# Editing a nanobody against the quinol monooxygenase YgiN

The surface this nanobody covers on YgiN, a quinol monooxygenase from Bacteroidota, runs from a helical stretch through a loop into a strand. It mixes aromatic and aliphatic side chains with charged ones and exposed backbone. All structures and binding outcomes here come from computed predictions, not measurements.

Target sequence: MNTPLYVFAKFHCQADKVKEMKALLQEFITETLANEEGCITYTYLQSTEDETLFTSLEIWQNSEVEAAHWEMEHMKRLLAKLPEVADGDAEITKYTRA

Starting nanobody: QVQLVESGGGLVQAGDSLRLSCAASGRTSSIMEMAWFRQAPGKEREFVAAIIWPSDYTYYADSVRGRFTISKDNAKNTVNLRMNSLKSEDTAIYYCAAARKISLNYGGDESSYDYWGQGTQVTVSS

Co-folded model of the target and the binder:
């Protein structure tokens, strides 16, 4: 049975790198939607209170396709760029519908 | 709560290889990243290697890159450190660590890790 998985990755960018982070996040969106069949929704949101704070908003058909997402070549390439713009760690939380 | 137990430490000669293992138990589904740190006598604990759990993405301290390999075994909830071409400078207590967060700068910041093992001694004699 397919059980959709909802995922949020919360993180900050460096204070002077907001524009660069947004550009990099757009690459994540474009590549994920173009290459990952099991991805239902994949986008990033910016906090209205703190411009350096972001979260992903992800919906996957099931946990298996979400796990495969991490192994994709575009993910490996784009994750390697994160140190130039990110500040700190990403907090990942996962949910299923209540 | 997550518990981490290291194994595989010991006394070896320079140039030898050694494999460390770290078994995780408890609420392991919360683990997003695992790492090895080490502390030599009289020094601060330093980062060695990490693996981002979902992706198998790995990163290393410069001093061990090319000689050490971190890997995981999902079925056993273990992370391994294969150490080749050991040097006397690698002598240290090696600690396994786990985090509920994923590093985005790959800097190996010790404060990012929530759970720690008790450590295993590695001694490299010349």
């Amino acid at each position: 049975m397919n059980t959709p998985l909802y995922v949020f990755a919360k993180f900050h960018c460096q204070a002077d790198k907001v524009k660069e982070m947004k550009a990099l996040l757009q690459e994540f969106i474009t590549e994920t939607l173009a290459n990952e069949e099991g991805c239902i929704t994949y986008t990033y949101l910016q906090s209205t209170e703190d411009e350096t704070l972001f979260t992903s908003l992800e919906i996957w058909q099931n946990s298996e396709v979400e796990a495969a997402h991490w192994e994709m070549e575009h993910m490996k390439r784009l994750l390697a760029k994160l140190p130039e713009v990110a500040d700190g760690d990403a907090e990942i939380t996962k949910y299923t519908r209540a | 709560q997550v518990q981490l137990v290291e194994s595989g430490g010991g006394l070896v000669q320079a140039g030898d290889s050694l494999r460390l293992s770290c078994a995780a138990s408890g609420r392991t589904s919360s683990i997003m990243e695992m790492a090895w740190f080490r502390q030599a006598p009289g020094k601060e604990r330093e980062f060695v290697a990490a693996i981002i759990w979902p992706s198998d993405y790995t990163y290393y301290a410069d001093s061990v890159r090319g000689r050490f390999t971190i890997s995981k075994d999902n079925a056993k909830n273990t992370v391994n450190l294969r150490m080749n071409s050991l040097k006397s400078e690698d002598t240290a207590i090696y600690y396994c660590a786990a985090a509920r967060k994923i590093s985005l700068n790959y800097g190996g910041d010790e404060s990012s890790y929530d759970y720690w093992g008790q450590g295993t001694q590695v001694t490299v004699s010349s």

Numbering is sequential along each chain, without an antibody scheme, and residues belong to the binder unless marked as the target's. Of the binding loops, CDR1 starts against target Ile92, CDR2 against target Trp70, and CDR3 across strand, loop and helix. Each round edits the running best, initially this starting design.

## Round 1: Lys101 to Arg and Ser103 to Asn

The pair scores far above the start and becomes the running best. In CDR3, Lys101 lies against target Asp89, Ala90 and Glu91, whereas arginine forms salt bridges with both acids. Position 103 stays marginal, and Asn105 gains a hydrogen bond to the target Ala86 backbone. Charge pairing plausibly helps, though neither edit is tested alone.

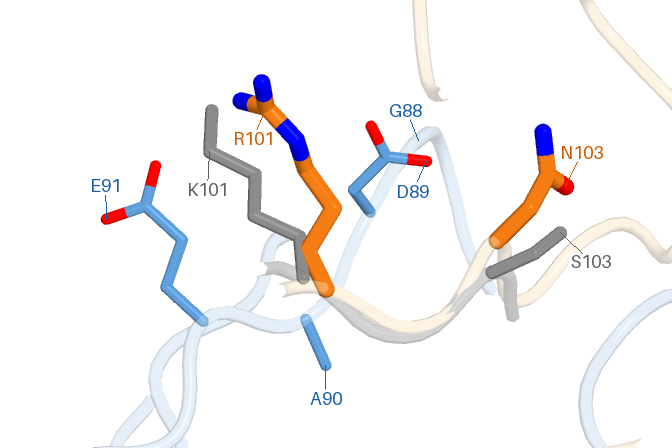
Lys101 to Arg and Ser103 to Asn near target Asp89 and Glu91, with old side chains gray, new ones orange and target residues blue. In every panel, a dashed line is a polar contact in that particular model; the text counts only contacts that most of the models share.

## Round 2: Leu104 to Pro

Predicted affinity is far lower. Leu104 in CDR3 nestles against target Phe11, Ala86 and Ala90, with a backbone hydrogen bond to target Gly88. The variant cannot be placed reliably, but proline lacks an amide hydrogen and may disrupt that pairing.

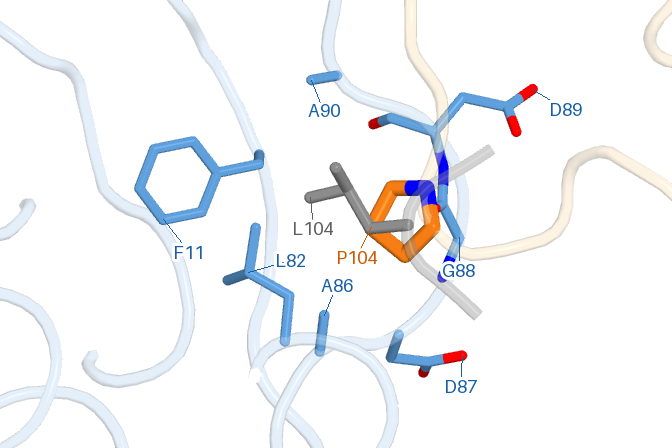
Leu104 to Pro, laid onto the earlier pose, near target Phe11 and Gly88.

## Round 3: Ser55 to Val

Computed binding goes down sharply. Ser55 in CDR2 rests on target Trp70. Valine also reaches target Leu79, but Ile52 and Tyr57 lose contacts with the helical region, suggesting that the branched side chain crowds the loop.

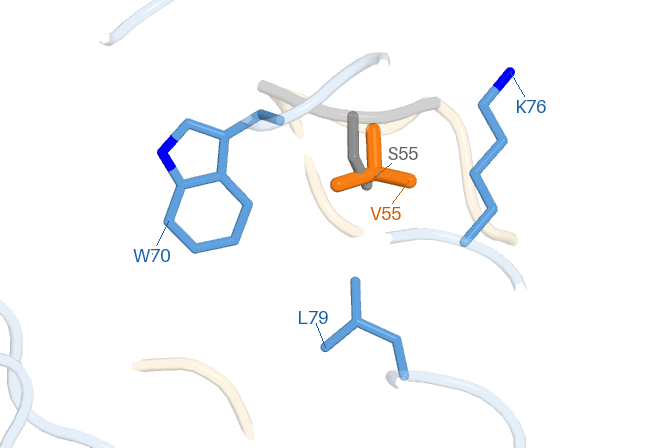
Ser55 to Val beside target Trp70, Lys76 and Leu79.

## Round 4: Arg101 to Ser and Leu104 to Val

Together these are predicted to destabilize the complex greatly. No dependable pose emerges. Serine cannot reproduce arginine's salt bridges, and valine may fall short of target Phe11, so either could be responsible.

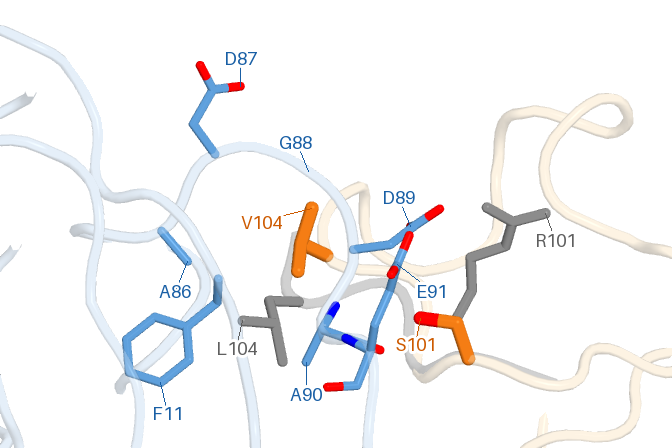
Arg101 to Ser and Leu104 to Val, laid onto the earlier pose, near target Phe11, Asp89 and Glu91.

## Round 5: Ser55 to Lys

This variant scores far below the running best. Its placement is uncertain, though a long, charged side chain may fit poorly where serine meets target Trp70.

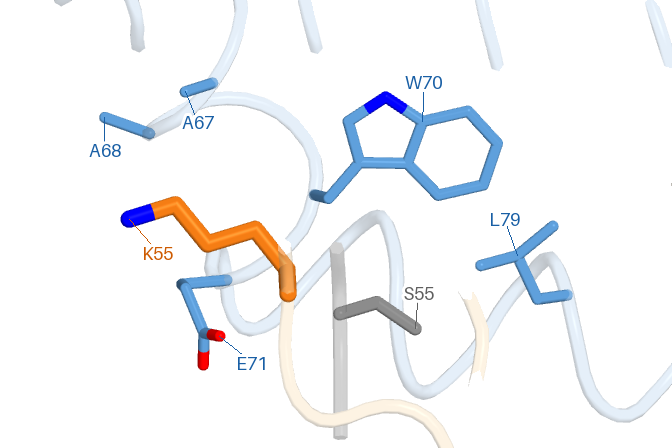
Ser55 to Lys near target Trp70 and Glu71.

## Round 6: Tyr57 to Ile and Leu104 to Tyr

Predicted affinity is much lower. Tyr57 in CDR2 lies across target Lys76, Leu79 and Ala80, which isoleucine may cover poorly, while tyrosine may overfill the space beside target Phe11. Without a trustworthy pose, both ideas remain guesses.

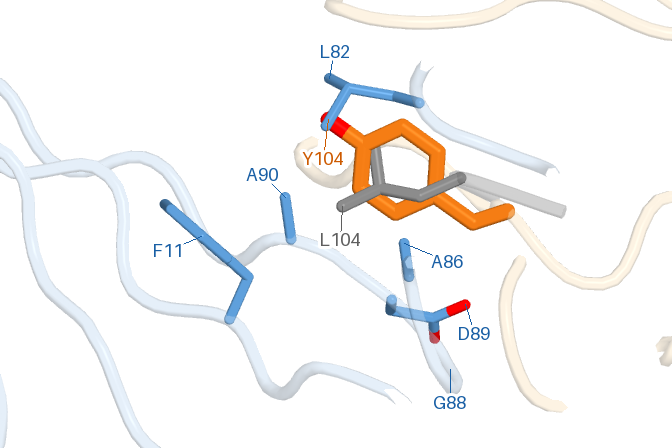
Leu104 to Tyr near target Phe11, Ala86 and Ala90.

## Round 7: Tyr106 to Ala

Computed binding goes far down. This CDR3 tyrosine leans on target Leu79 and Pro83 and hydrogen bonds to the former's backbone. Alanine only grazes the proline, so the ring and its hydroxyl probably help secure the loop.

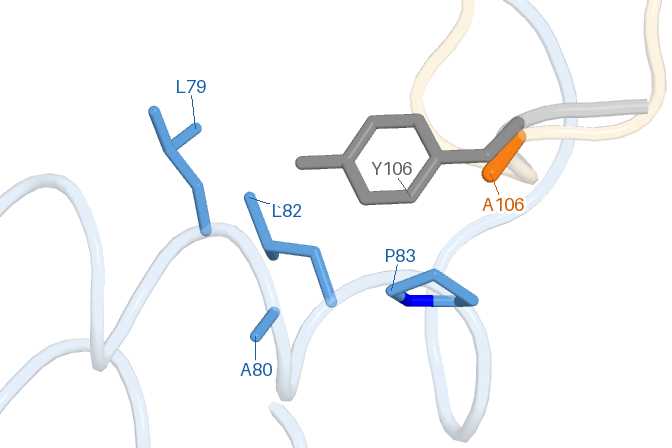
Tyr106 to Ala beside target Leu79 and Pro83.

## Round 8: Ser55 to Trp and Asn105 to Leu

The combination scores far below the running best. Tryptophan reaches target Leu79 while Ile52 and Tyr57 lose contacts, echoing valine. In CDR3, leucine gives up asparagine's hydrogen bonds to the backbone of target Ala86 and Gly88. Both changes could hurt.

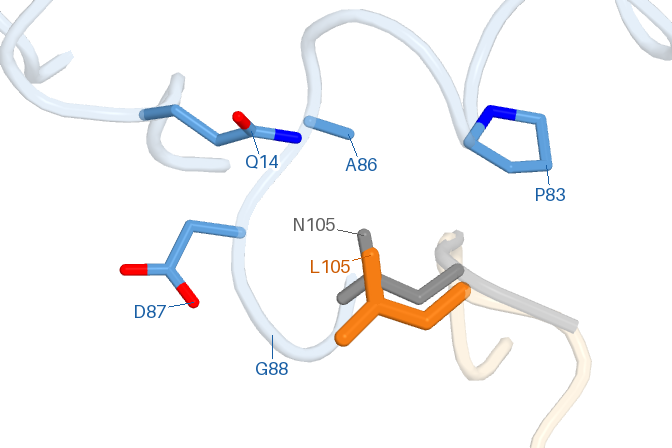
Asn105 to Leu beside target Ala86 and Gly88.

## Round 9: Ser112 to Ala

The edit is predicted to destabilize the complex. Ser112 in CDR3 hydrogen bonds to target Asp89, which alanine hardly reaches. The likely cost is losing that bond with little contact in its place.

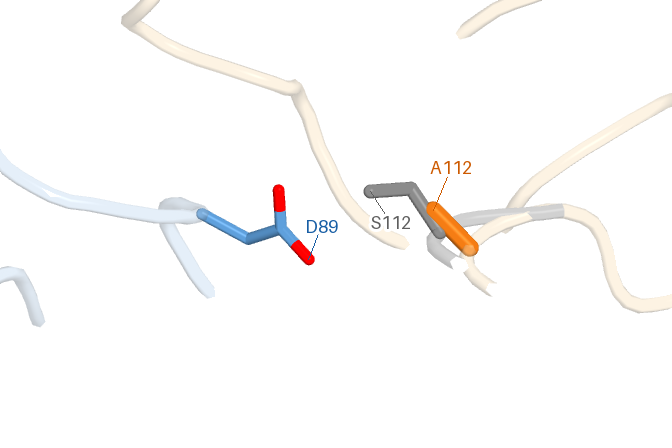
Ser112 to Ala beside target Asp89.

## Round 10: Ile102 to Leu and Ser112 to Leu

Predicted affinity is lower. In CDR3, Leu102 retains contact with target Trp70 and the backbone bond to target Ala90, but loses target Ile92. Leu112 touches target Asp89 without hydrogen bonding. The effects of altered branching and lost polarity cannot be separated.

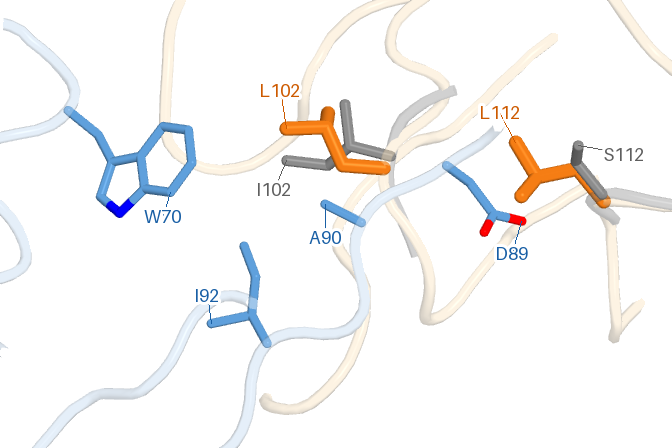
Ile102 to Leu and Ser112 to Leu near target Trp70, Asp89 and Ile92.

## Round 11: Met32 to Tyr

Computed binding goes up, and the edit is carried forward. In the running best, this CDR1 methionine touches target Trp70. Tyrosine keeps that contact, reaches target Ile92 and hydrogen bonds to target Lys94. A ring with a polar tip seems suited to this hydrophobic patch with a charged rim.

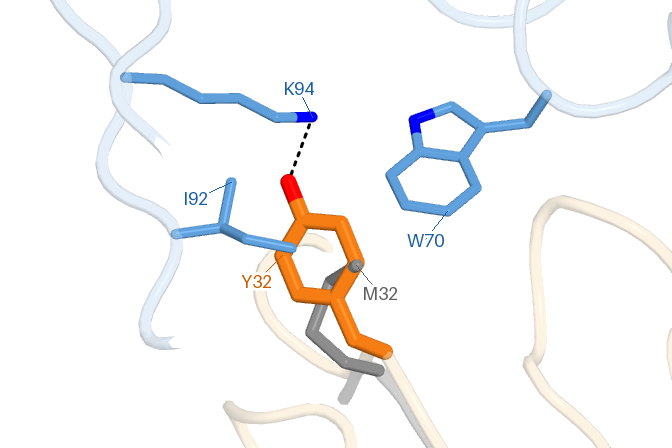
Met32 to Tyr beside target Trp70, Ile92 and Lys94.

## Round 12: Ser55 to Asn and Ser112 to Val

These edits are predicted to destabilize the complex strongly. Asn55 still meets target Trp70, but Ile52 and Tyr57 lose contacts. Val112 touches target Asp89 without serine's hydrogen bond, and Asn105 loses its bond to target Ala86. The cost may be shared between loops.

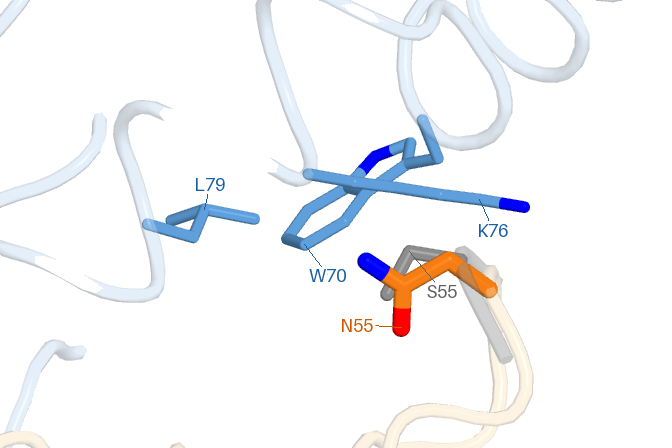
Ser55 to Asn near target Trp70 and Leu79.

## Round 13: Tyr32 to Arg and Pro54 to Val

The result scores far below the running best. Arg32 hydrogen bonds to the target Ile92 backbone, but forfeits the ring's contacts and brings positive charge near target Lys94. Val54 in CDR2 keeps proline's contact with target Trp70, making arginine the likelier, though unproven, cause.

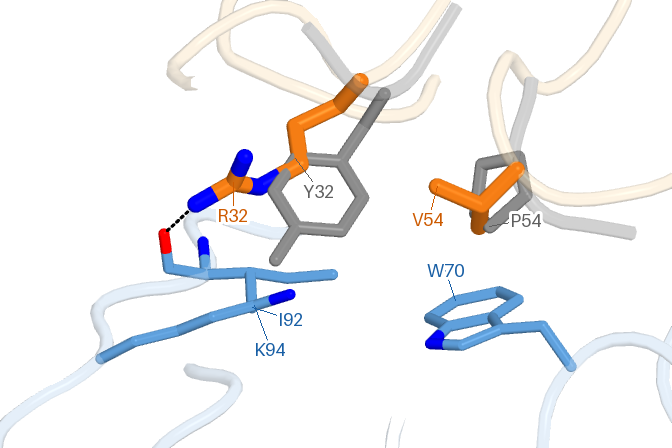
Tyr32 to Arg and Pro54 to Val near target Trp70, Ile92 and Lys94.

## Round 14: Tyr32 to Phe and Leu104 to Met

Computed binding goes down. Phenylalanine preserves the ring's contacts but cannot hydrogen bond to target Lys94. Methionine keeps leucine's partners and adds target Leu82. The missing hydroxyl or methionine's flexibility might outweigh that added contact.

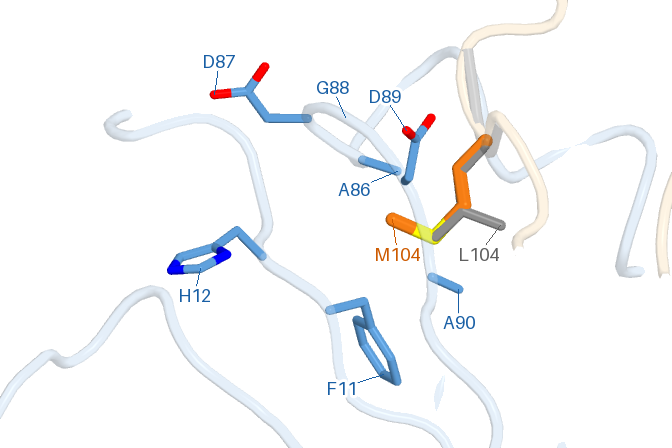
Leu104 to Met near target Phe11, Ala86 and Ala90.

## Round 15: Ser55 to Ala and Ala99 to Ser

Predicted affinity is higher, and both edits join the running best. Ala55 stays on target Trp70 while its backbone gains a hydrogen bond to target Lys76. Position 99 in CDR3 has no lasting target contact either way, although Arg101 now lies against target Ala90 and Glu91. Either edit could contribute. Ile52 leaves target Trp70 here too, so that loss alone is unlikely to explain earlier setbacks.

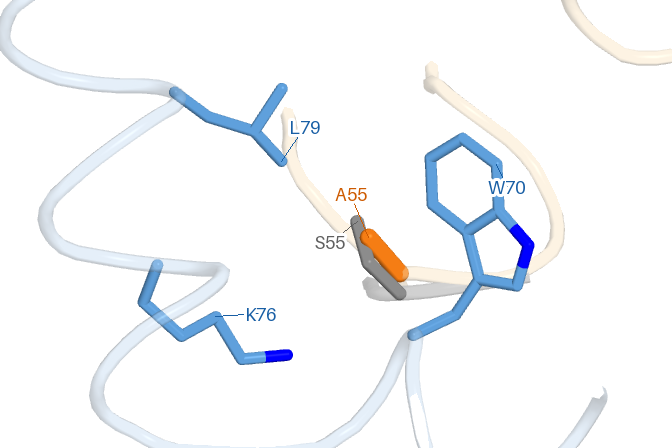
Ser55 to Ala beside target Trp70 and Lys76.

## Round 16: Tyr57 to Arg

Arginine scores below tyrosine here. Contact shifts from target Leu79 to target Ala80, while Tyr32 and Ala55 lose target Trp70 and Tyr106 no longer rests on target Leu79. The ring may help seat the surrounding loops.

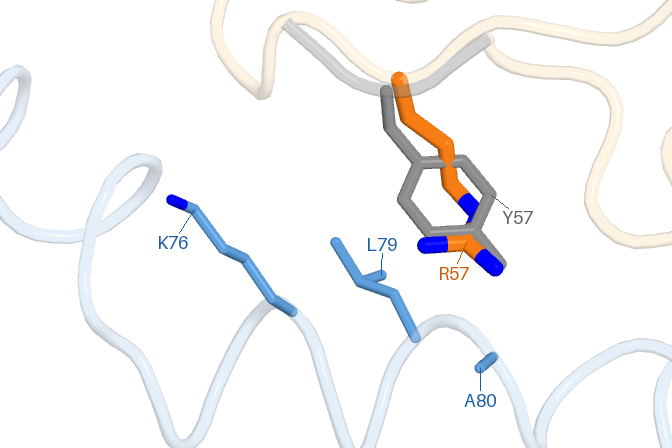
Tyr57 to Arg near target Lys76, Leu79 and Ala80.

## Round 17: Ser112 to Pro

Computed binding is essentially unchanged, so serine stays. Proline loses the hydrogen bond to target Asp89 but sits against that residue, which perhaps compensates. The bond itself therefore appears dispensable.

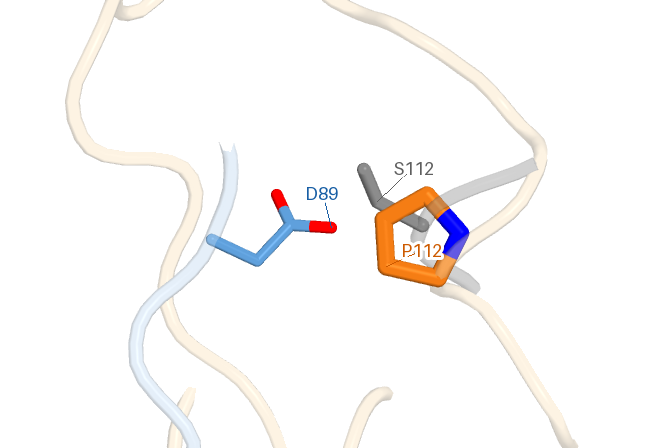
Ser112 to Pro beside target Asp89.

## Round 18: Asn105 to Leu and Tyr106 to Phe

With both edits, predicted affinity is lower. Phe106 still covers target Leu79 and Pro83, but neither new side chain can hydrogen bond. The lost bonds to the target backbone at Leu79, Ala86 and Gly88 offer a plausible joint explanation.

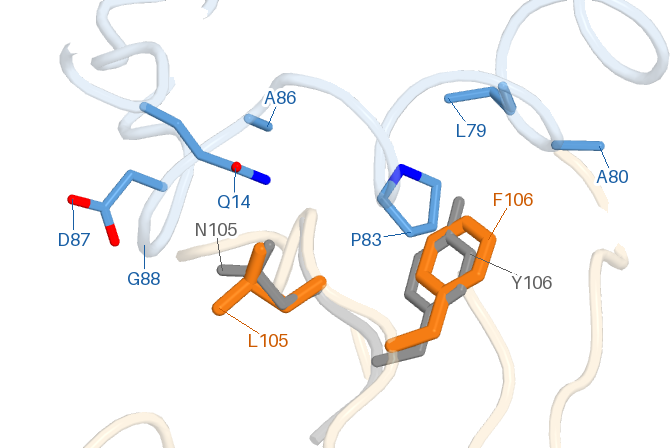
Asn105 to Leu and Tyr106 to Phe near target Leu79, Pro83, Ala86 and Gly88.

## The resulting design

The overall best comes from round 15 and scores far above the start, with a confidently modelled interface. It carries Met32 to Tyr, Ser55 to Ala, Ala99 to Ser, Lys101 to Arg and Ser103 to Asn.

Final sequence: QVQLVESGGGLVQAGDSLRLSCAASGRTSSIYEMAWFRQAPGKEREFVAAIIWPADYTYYADSVRGRFTISKDNAKNTVNLRMNSLKSEDTAIYYCAASRRINLNYGGDESSYDYWGQGTQVTVSS

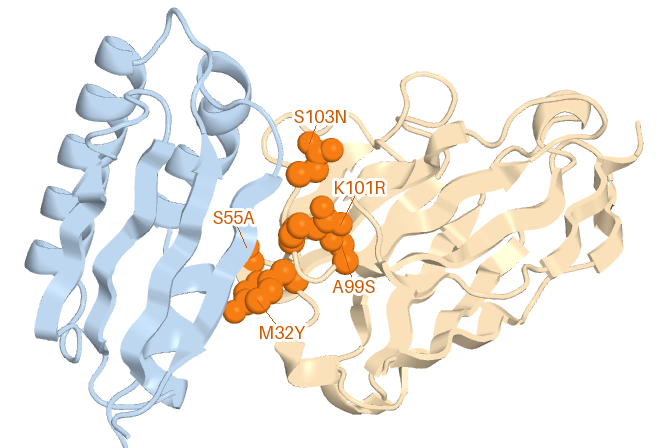
The whole final complex, with the target pale blue, the binder pale orange and side chains that differ from the start as orange spheres.

## What this target wants from a binder

Along the target's loop and strand, the predictions favor a CDR3 that matches both charge and backbone. Arg101 faces the acidic target Asp89 and Glu91. Ile102 and Leu104 supply aliphatic contacts and backbone hydrogen bonds, while Asn105 and Tyr106 reach the target backbone with polar side-chain groups. Position 112 accepts serine or proline, with alanine scoring below serine.

Around target Trp70 and Leu79, they favor tyrosines at 32 and 57 and a very small residue at 55. They argue against bulk at 55, proline at 104, arginine at 57 and removing the ring at 106. Paired edits suggest, less firmly, avoiding positive charge near target Lys94, other replacements for Leu104, and hydrophobic swaps that sacrifice hydrogen bonds to the target backbone.